# Fitting a nanobody to a charged helical surface

A helical surface that mixes charged side chains with leucines and aromatic rings poses a chemical problem: a binder must cover the greasy parts without stranding polar groups away from water. Here that surface belonged to a DksA/TraR C4-type zinc finger domain-containing protein from Synergistales, and the binder was a nanobody. All structures were computed, so every effect on binding is a prediction rather than a measurement.

Target sequence: MVDRVKELEALLQKEQKRIKNLLESLEAEGLEPQGPDHSDHPAEWASGLSQREYNEGEKVSLRHILAEIAHAMDKIQRHPEKVFKCEKCGKDIKDARVKAKPWARYCLTCRSRYEKSFLKRK

Starting nanobody: QVQLAESGGGLVQAGGSLRLSCAASGRLDDFFAMGWFRQAPGKERDFVAGINVPGGTTYYADSVKGRFTITRDNYKNTLYLQMDSLKPEDTAVYYCKGLRLGSGSSSLERVWGQGTLVTVSS

In silico complex, binder last:
Amino acid sequence: MVDRVKELEALLQKEQKRIKNLLESLEAEGLEPQGPDHSDHPAEWASGLSQREYNEGEKVSLRHILAEIAHAMDKIQRHPEKVFKCEKCGKDIKDARVKAKPWARYCLTCRSRYEKSFLKRK
Amino acid sequence: QVQLAESGGGLVQAGGSLRLSCAASGRLDDFFAMGWFRQAPGKERDFVAGINVPGGTTYYADSVKGRFTITRDNYKNTLYLQMDSLKPEDTAVYYCKGLRLGSGSSSLERVWGQGTLVTVSS
């Protein structure tokens, strides 16, 4: 129990550092003008704006993962007995999933069902 | 090594519909961002639609809004692009793209499919 929790915390700290470094690199790149010669054609301009929104969304996704890591670390502190439990169904999250995605809140089944249902409505 | 493979392209009359599929050889939910891009002959590869974590926020190029729908099914391990009200200007090779955290020394991994041709005749 304690050794597994310490191992989980170490994995979370490693991933947190990696993602923070990646975000810093991507934000430094984003400070450069994306196109001082960016097209003034309406179609290319609109495509460039949608592409820029999508690229900013990639950084939003990484920031979301950092928030999930913070949640997992708080869970270790407050509820260490639940850190390997799916927050939806309460079943154990498989070791392979924890090692690949230490910030995972849900087992793969619950994650897939939730995303499938949510995305179908959109 | 994860691979992406597109299918569902073909010849269709203007006003028709097609659904493109992008199958992943690995786990689709390892990608924190996915999208569809297209390249018409003699043109640069253009953004079409994207879907990101969290919650599956979707993004569309203005030229396809209201006509195209991107969906992500982690259970079937497949990304879809539903294309309705197709126009001749939608003719292009369509590519699936995935973005995930890399392993080892690489911090970011961008995976592209091989492409599927969509031809829209007037």

Numbering runs sequentially along each chain, without an antibody scheme. Changes were always made in the binder, and each candidate was built on and compared with the best design so far.

## CDR1 and the neighbouring loops

The first candidate changed Phe32 to Asn in CDR1 and Asn52 to Leu in CDR2. The phenylalanine had rested on the target's Ser61 and Leu62, and the asparagine on its Tyr54. With both changes made, binding was predicted to be poorer. No reliable pose emerged, so neither change could be singled out.

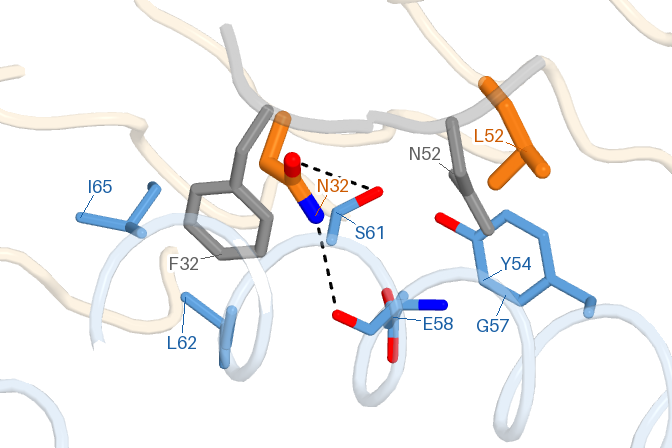
Phe32 to Asn and Asn52 to Leu near the target's Tyr54, Ser61 and Leu62, with old side chains gray, new ones orange and target residues blue. In every panel, a dashed line is a polar contact in that particular model; the text follows the consensus of the predictions, so the two can differ.

In CDR3, Leu108 to Val was paired with Arg110 to Thr. The leucine had lain against the target's Leu22, while the arginine grazed its Glu58. Engineered into the starting design, the pair loosened predicted binding. The binder's placement became uncertain; shorter side chains may have fallen short of these partners.

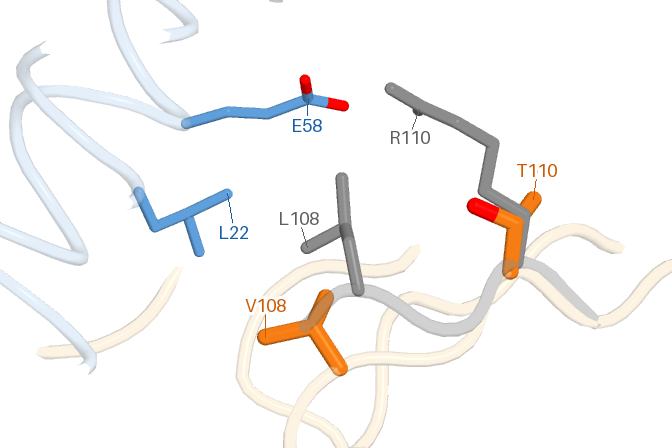
Leu108 to Val and Arg110 to Thr, laid onto the earlier pose beside the target's Leu22 and Glu58.

Next came Arg27 to Trp in CDR1 and Asn52 to Tyr. Arg27 had touched the target's Leu108 and sat near the like charge of its Arg97; Asn52 had met its Tyr54. When these were introduced, the model showed looser binding and no dependable pose. Any relief of charge repulsion was apparently outweighed.

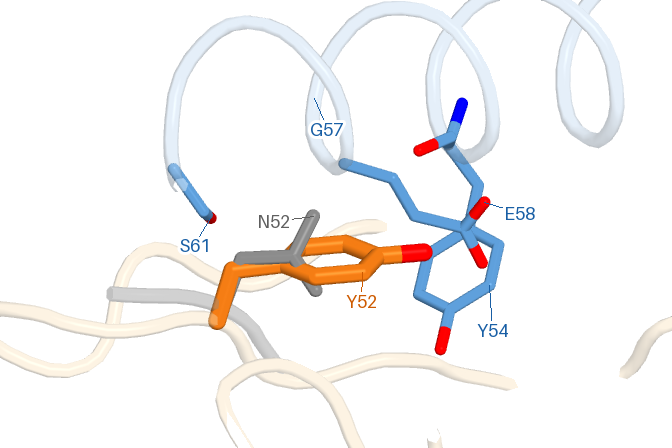
Asn52 to Tyr, laid onto the earlier pose near the target's Tyr54 and Ser61.

Asp29 to Leu replaced a CDR1 residue that formed a salt bridge with the target's Arg97 and a backbone hydrogen bond with its Lys101. Adding it made little difference to expected binding, and it was not kept. The leucine leaned on the target's Arg111 and Glu115, perhaps trading electrostatic attraction for comparable packing.

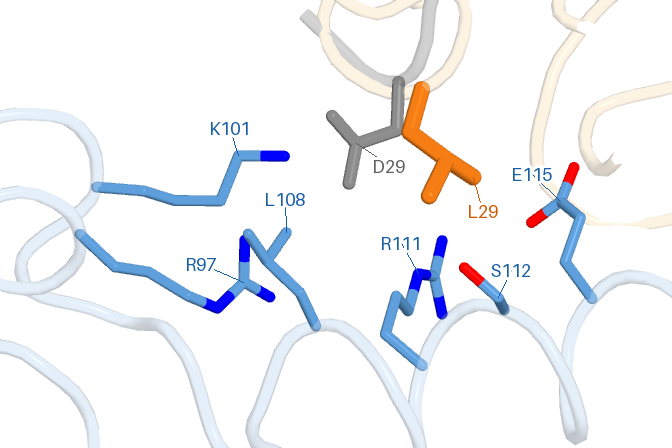
Asp29 to Leu among the target's Arg97, Lys101, Arg111 and Glu115.

Phe32 to Leu came with Ala33 to Met. Phe32 had covered the target's Ser61 and Leu62, whereas Ala33 scarcely reached its Tyr54 and Glu58. With both made, predicted binding was better, and this became the best design so far. Leu32 kept the Leu62 contact and made a backbone hydrogen bond with Ser61, while Met33 spread across the target's Tyr54, Gly57 and Glu58. Glycine leaves a hollow on a helix that a flexible side chain could plausibly fill. However, the pose also shifted, bringing the binder's Asp29 to the target's Arg111, so neither change earned sole credit.

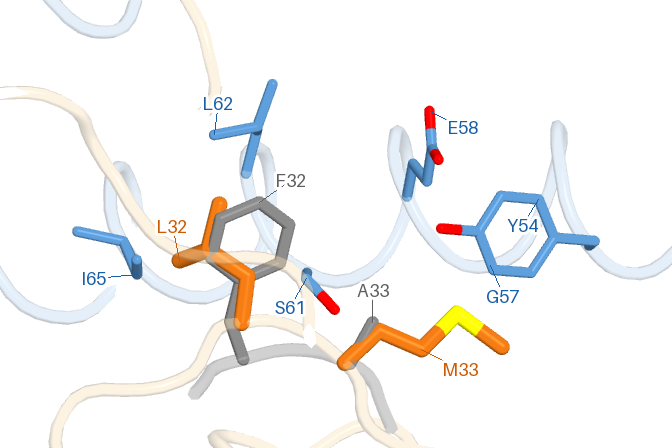
Phe32 to Leu and Ala33 to Met against the target's Tyr54, Gly57, Glu58, Ser61 and Leu62.

## Loop contacts with the helices and basic patch

Leu99 to Met and Leu101 to Arg altered CDR3 residues lying against the target's Glu58 and Arg18, respectively. Engineered into the best design so far, they greatly loosened predicted binding and left no trustworthy pose. Placing arginine beside arginine may have caused repulsion, though the methionine could also have contributed.

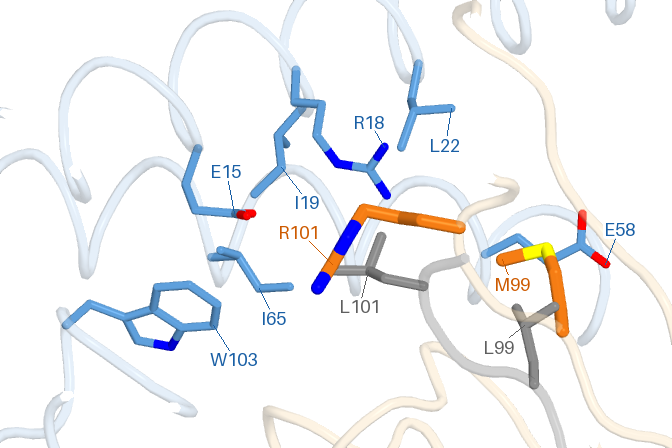
Leu99 to Met and Leu101 to Arg near the target's Arg18, Ile19 and Glu58.

Tyr59 to Gly removed a CDR2 ring that sat over the target's Gly57. Once it was introduced, modelled binding was looser and the pose unresolved. Glycine probably left that surface uncovered and made the binder's backbone more mobile.

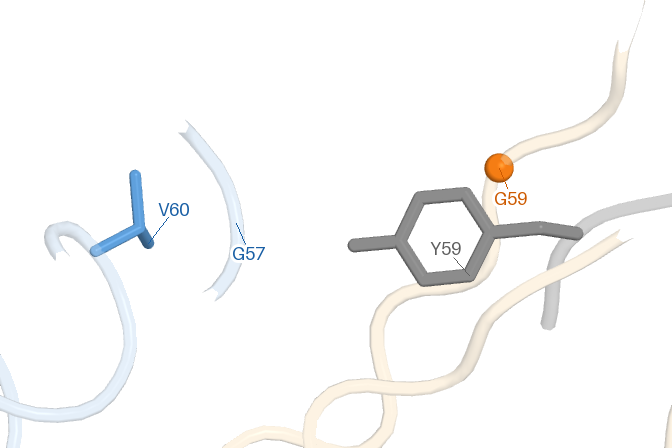
Tyr59 to Gly opposite the target's Gly57 and Val60.

Gly102 to Tyr affected a CDR3 residue with a backbone hydrogen bond to the target's Arg18. Adding it weakened expected binding, with no clear placement. The loop may need glycine's compactness or conformational freedom here.

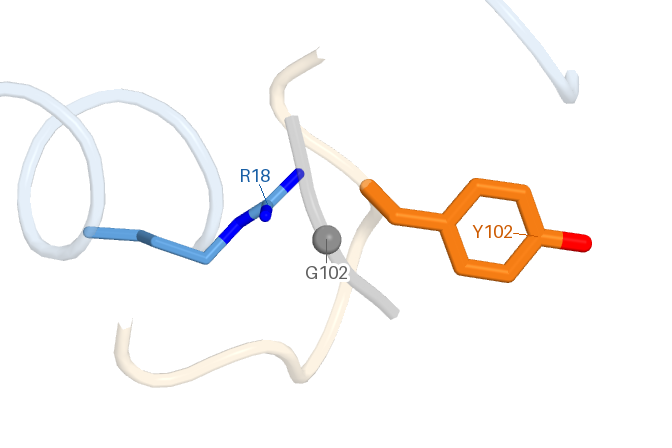
Gly102 to Tyr, laid onto the earlier pose beside the target's Arg18.

Asp29 to Ser replaced an acid that now bridged the target's Arg97, Lys101 and Arg111, while lying near its Glu115. With this change, binding was predicted to be poorer, and the pose was doubtful. Serine presumably supplied neither aspartate's charge nor the packing that leucine had offered in the earlier design.

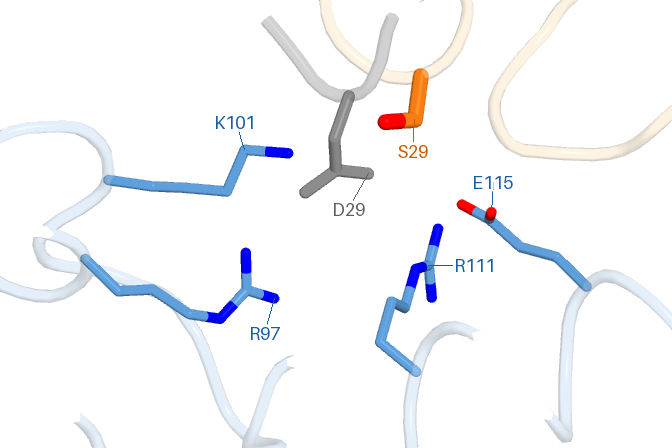
Asp29 to Ser amid the target's Arg97, Lys101, Arg111 and Glu115.

## The CDR3 base and the CDR2 turn

Lys97 to Trp enlarged a residue at the base of CDR3 that rested on the target's Tyr54. Engineered in, it roughly preserved predicted binding and was set aside. Tryptophan met the same ring, but the binder's Val53 and Pro54 lost backbone hydrogen bonds with the target's Arg111, possibly offsetting any benefit.

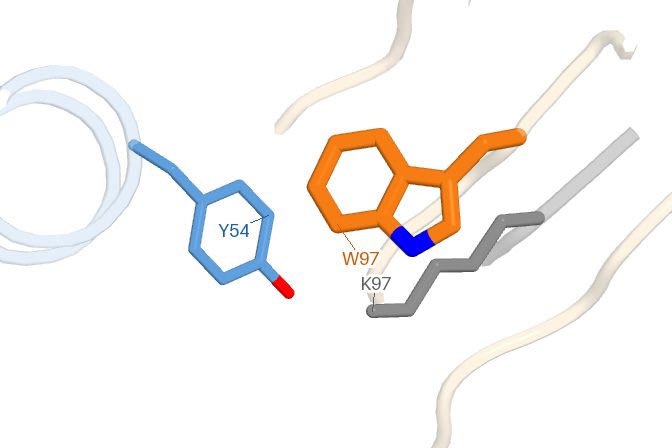
Lys97 to Trp beside the target's Tyr54.

Thr57 to Met changed a CDR2 residue with no consistent target contact. When it was introduced, modelled binding held steady, and it was not retained. Methionine found no lasting partner either, probably explaining the indifference.

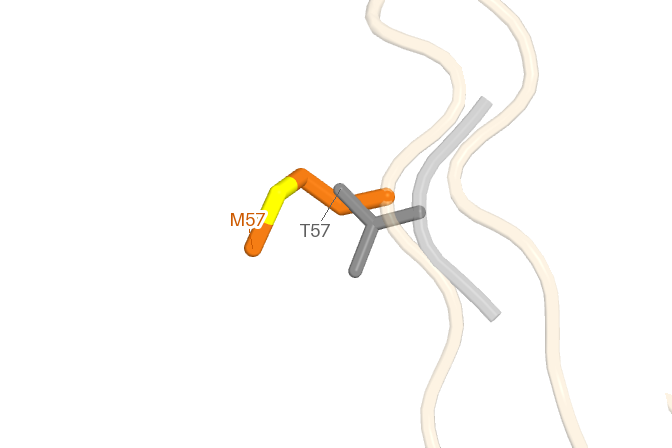
Thr57 to Met, with no target residue close enough to draw.

Next door, Gly56 to Phe replaced a residue that only brushed the target's Phe118. Adding it tightened expected binding, giving a new best design so far. The ring settled against the target's Arg111, Tyr114, Glu115 and Phe118. Aromatic neighbours and the hydrocarbon stems of charged residues likely provided a ledge that glycine had left vacant.

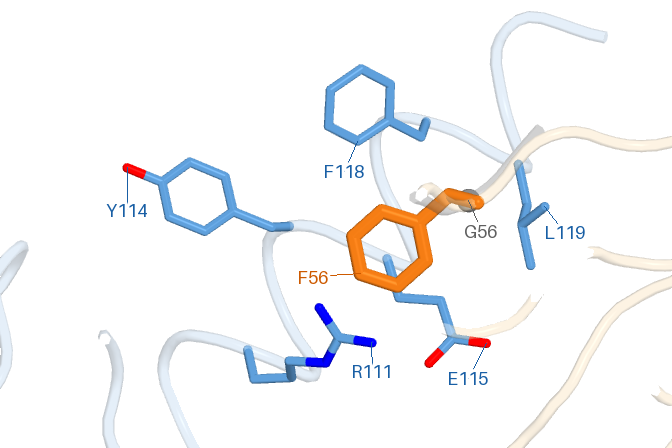
Gly56 to Phe against the target's Arg111, Tyr114, Glu115 and Phe118.

## The central helix and its flanks

Met33 to Leu accompanied Ser107 to Asn in CDR3. The methionine had spanned the target's Tyr54, Gly57 and Glu58; the serine skimmed its Arg18 and Leu22. With both made, predicted binding was comparable, and neither was adopted. Leucine still covered Tyr54 and Gly57, which apparently sufficed, while asparagine remained peripheral.

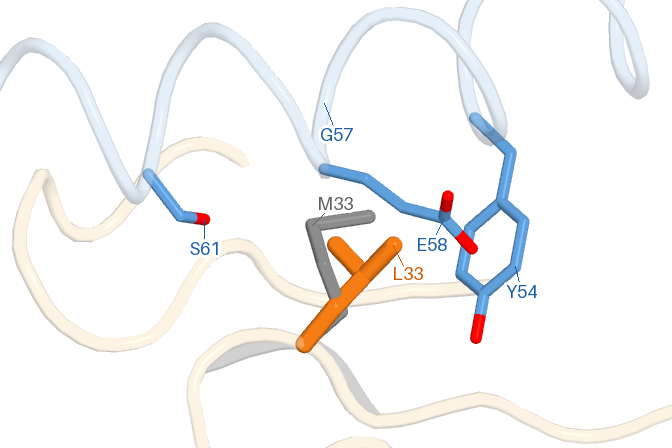
Met33 to Leu near the target's Tyr54, Gly57 and Glu58.

Asp29 to Ser returned alongside Gly102 to Phe. The aspartate had engaged the target's basic patch and Leu108, and the glycine had hydrogen-bonded through the backbone to its Arg18. Engineered together, they loosened predicted binding sharply, leaving no credible pose. Serine at 29 and a ring at 102 had each been unfavourable alone, so their costs may have accumulated.

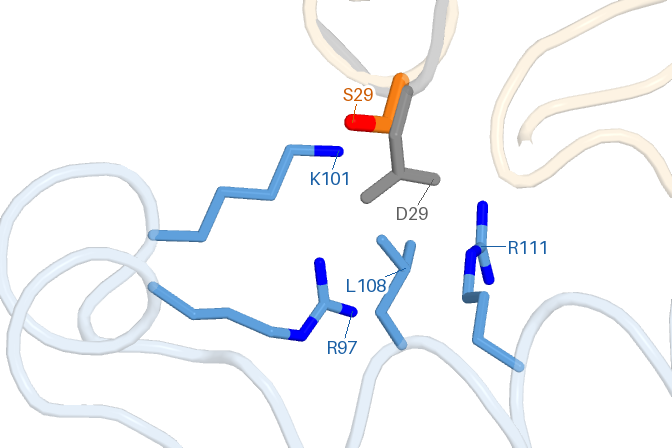
Asp29 to Ser, laid onto the earlier pose near the target's Arg97, Lys101 and Arg111.

Leu99 to Ser replaced a hydrophobic side chain pressed against the target's Glu58. On its introduction, the model showed tighter binding, and this became the best design so far. Serine hydrogen-bonded to the target's Tyr54 and Glu58, and the binder's Met33 gained a backbone hydrogen bond with Tyr54. A small hydroxyl probably satisfied polar groups that leucine could only cover.

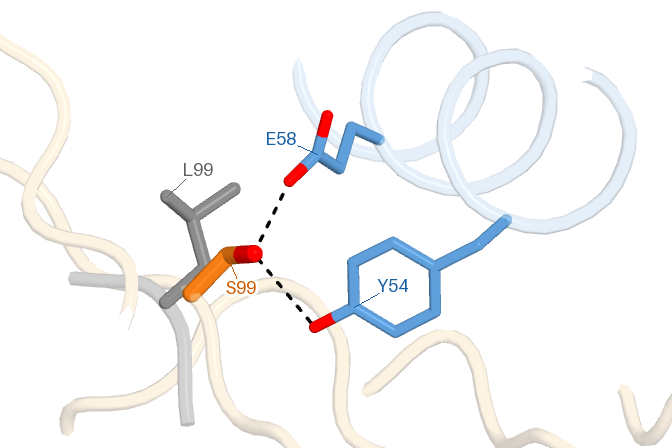
Leu99 to Ser beside the target's Tyr54 and Glu58.

Ser99 to Tyr then altered that same partner of the target's Tyr54 and Glu58. Adding it made expected binding far weaker. Tyrosine still touched Glu58, but the hydrogen bonds from position 99 vanished, as did the one between Met33 and Tyr54. Its hydroxyl presumably sat too far out, on a ring too bulky for the space.

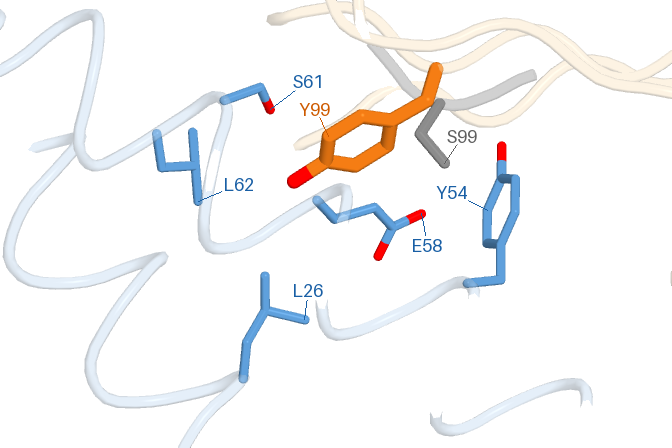
Ser99 to Tyr among the target's Tyr54, Glu58, Ser61 and Leu62.

Val53 to Trp in CDR2 was combined with Ser103 to Leu in CDR3. Val53 had made a backbone hydrogen bond with the target's Arg111; Ser103 had no regular partner. With both made, predicted binding was similar, and the pair was dropped. Tryptophan lay on the target's Arg111 and hydrogen-bonded to its Glu115 and Ser61, while leucine stayed unengaged. The binder's Asp29 lost its salt bridges, suggesting that gains and losses cancelled.

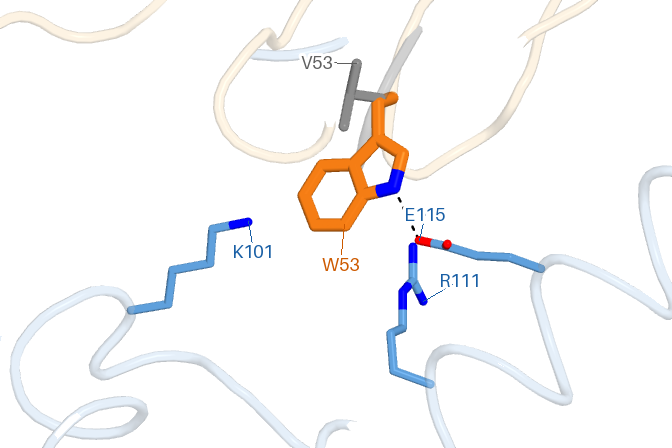
Val53 to Trp near the target's Lys101, Arg111 and Glu115.

Leu32 to Tyr was paired with Leu108 to His. Leu32 had contacted the target's Glu58, Ser61 and Leu62, and Leu108 its Leu22, Leu26 and Glu58. Engineered into the best design so far, the pair left predicted binding about level and was not carried forward. Tyrosine kept leucine's partners, while histidine retained only Leu22. The contacts did not explain why that loss cost so little.

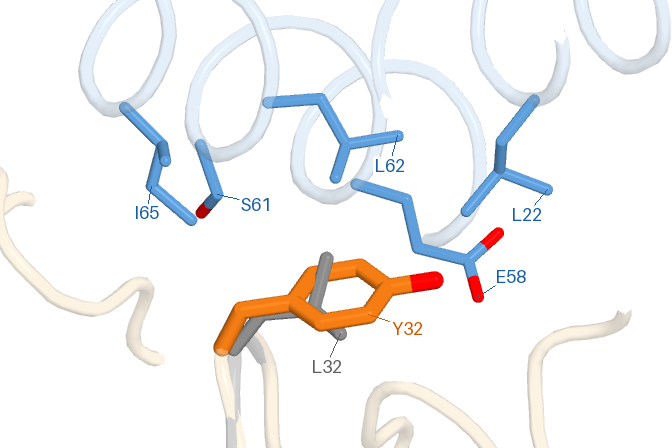
Leu32 to Tyr beside the target's Glu58, Ser61 and Leu62.

## The interface as a whole

The best design overall carried Phe32 to Leu, Ala33 to Met, Gly56 to Phe and Leu99 to Ser. It was predicted to bind far better than the starting nanobody, although the modelled interface was only moderately certain.

Final nanobody: QVQLAESGGGLVQAGGSLRLSCAASGRLDDFLMMGWFRQAPGKERDFVAGINVPGFTTYYADSVKGRFTITRDNYKNTLYLQMDSLKPEDTAVYYCKGSRLGSGSSSLERVWGQGTLVTVSS

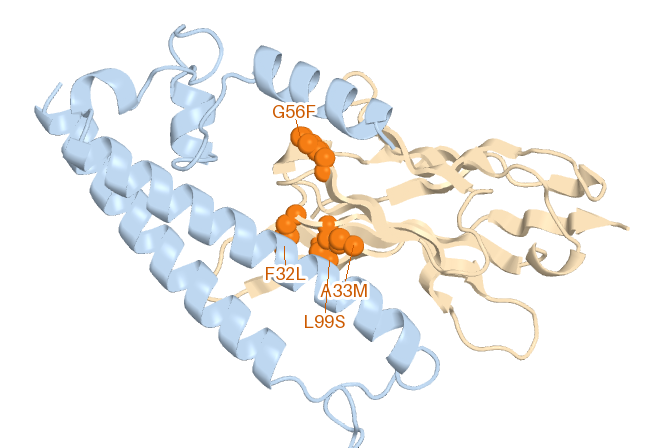
The final complex, with the target pale blue, the binder pale orange and changed side chains as orange spheres.

The predictions favoured close coverage of the target's helix from Tyr54 to Leu62: leucine or possibly tyrosine at binder position 32, methionine or leucine at 33, a retained Tyr59, and a small hydrogen-bonding serine at 99. On the flanks, they favoured phenylalanine at 56 against the target's Tyr114 and Phe118, glycine at 102 beside its Arg18, and aspartate at 29 facing its basic patch, unless other contacts compensated. They argued against rings at 99 or 102, serine at 29 and glycine at 59, and less directly against arginine at 101 or replacing Asn52. Larger hydrophobic side chains that never reached the target offered no evident predicted benefit.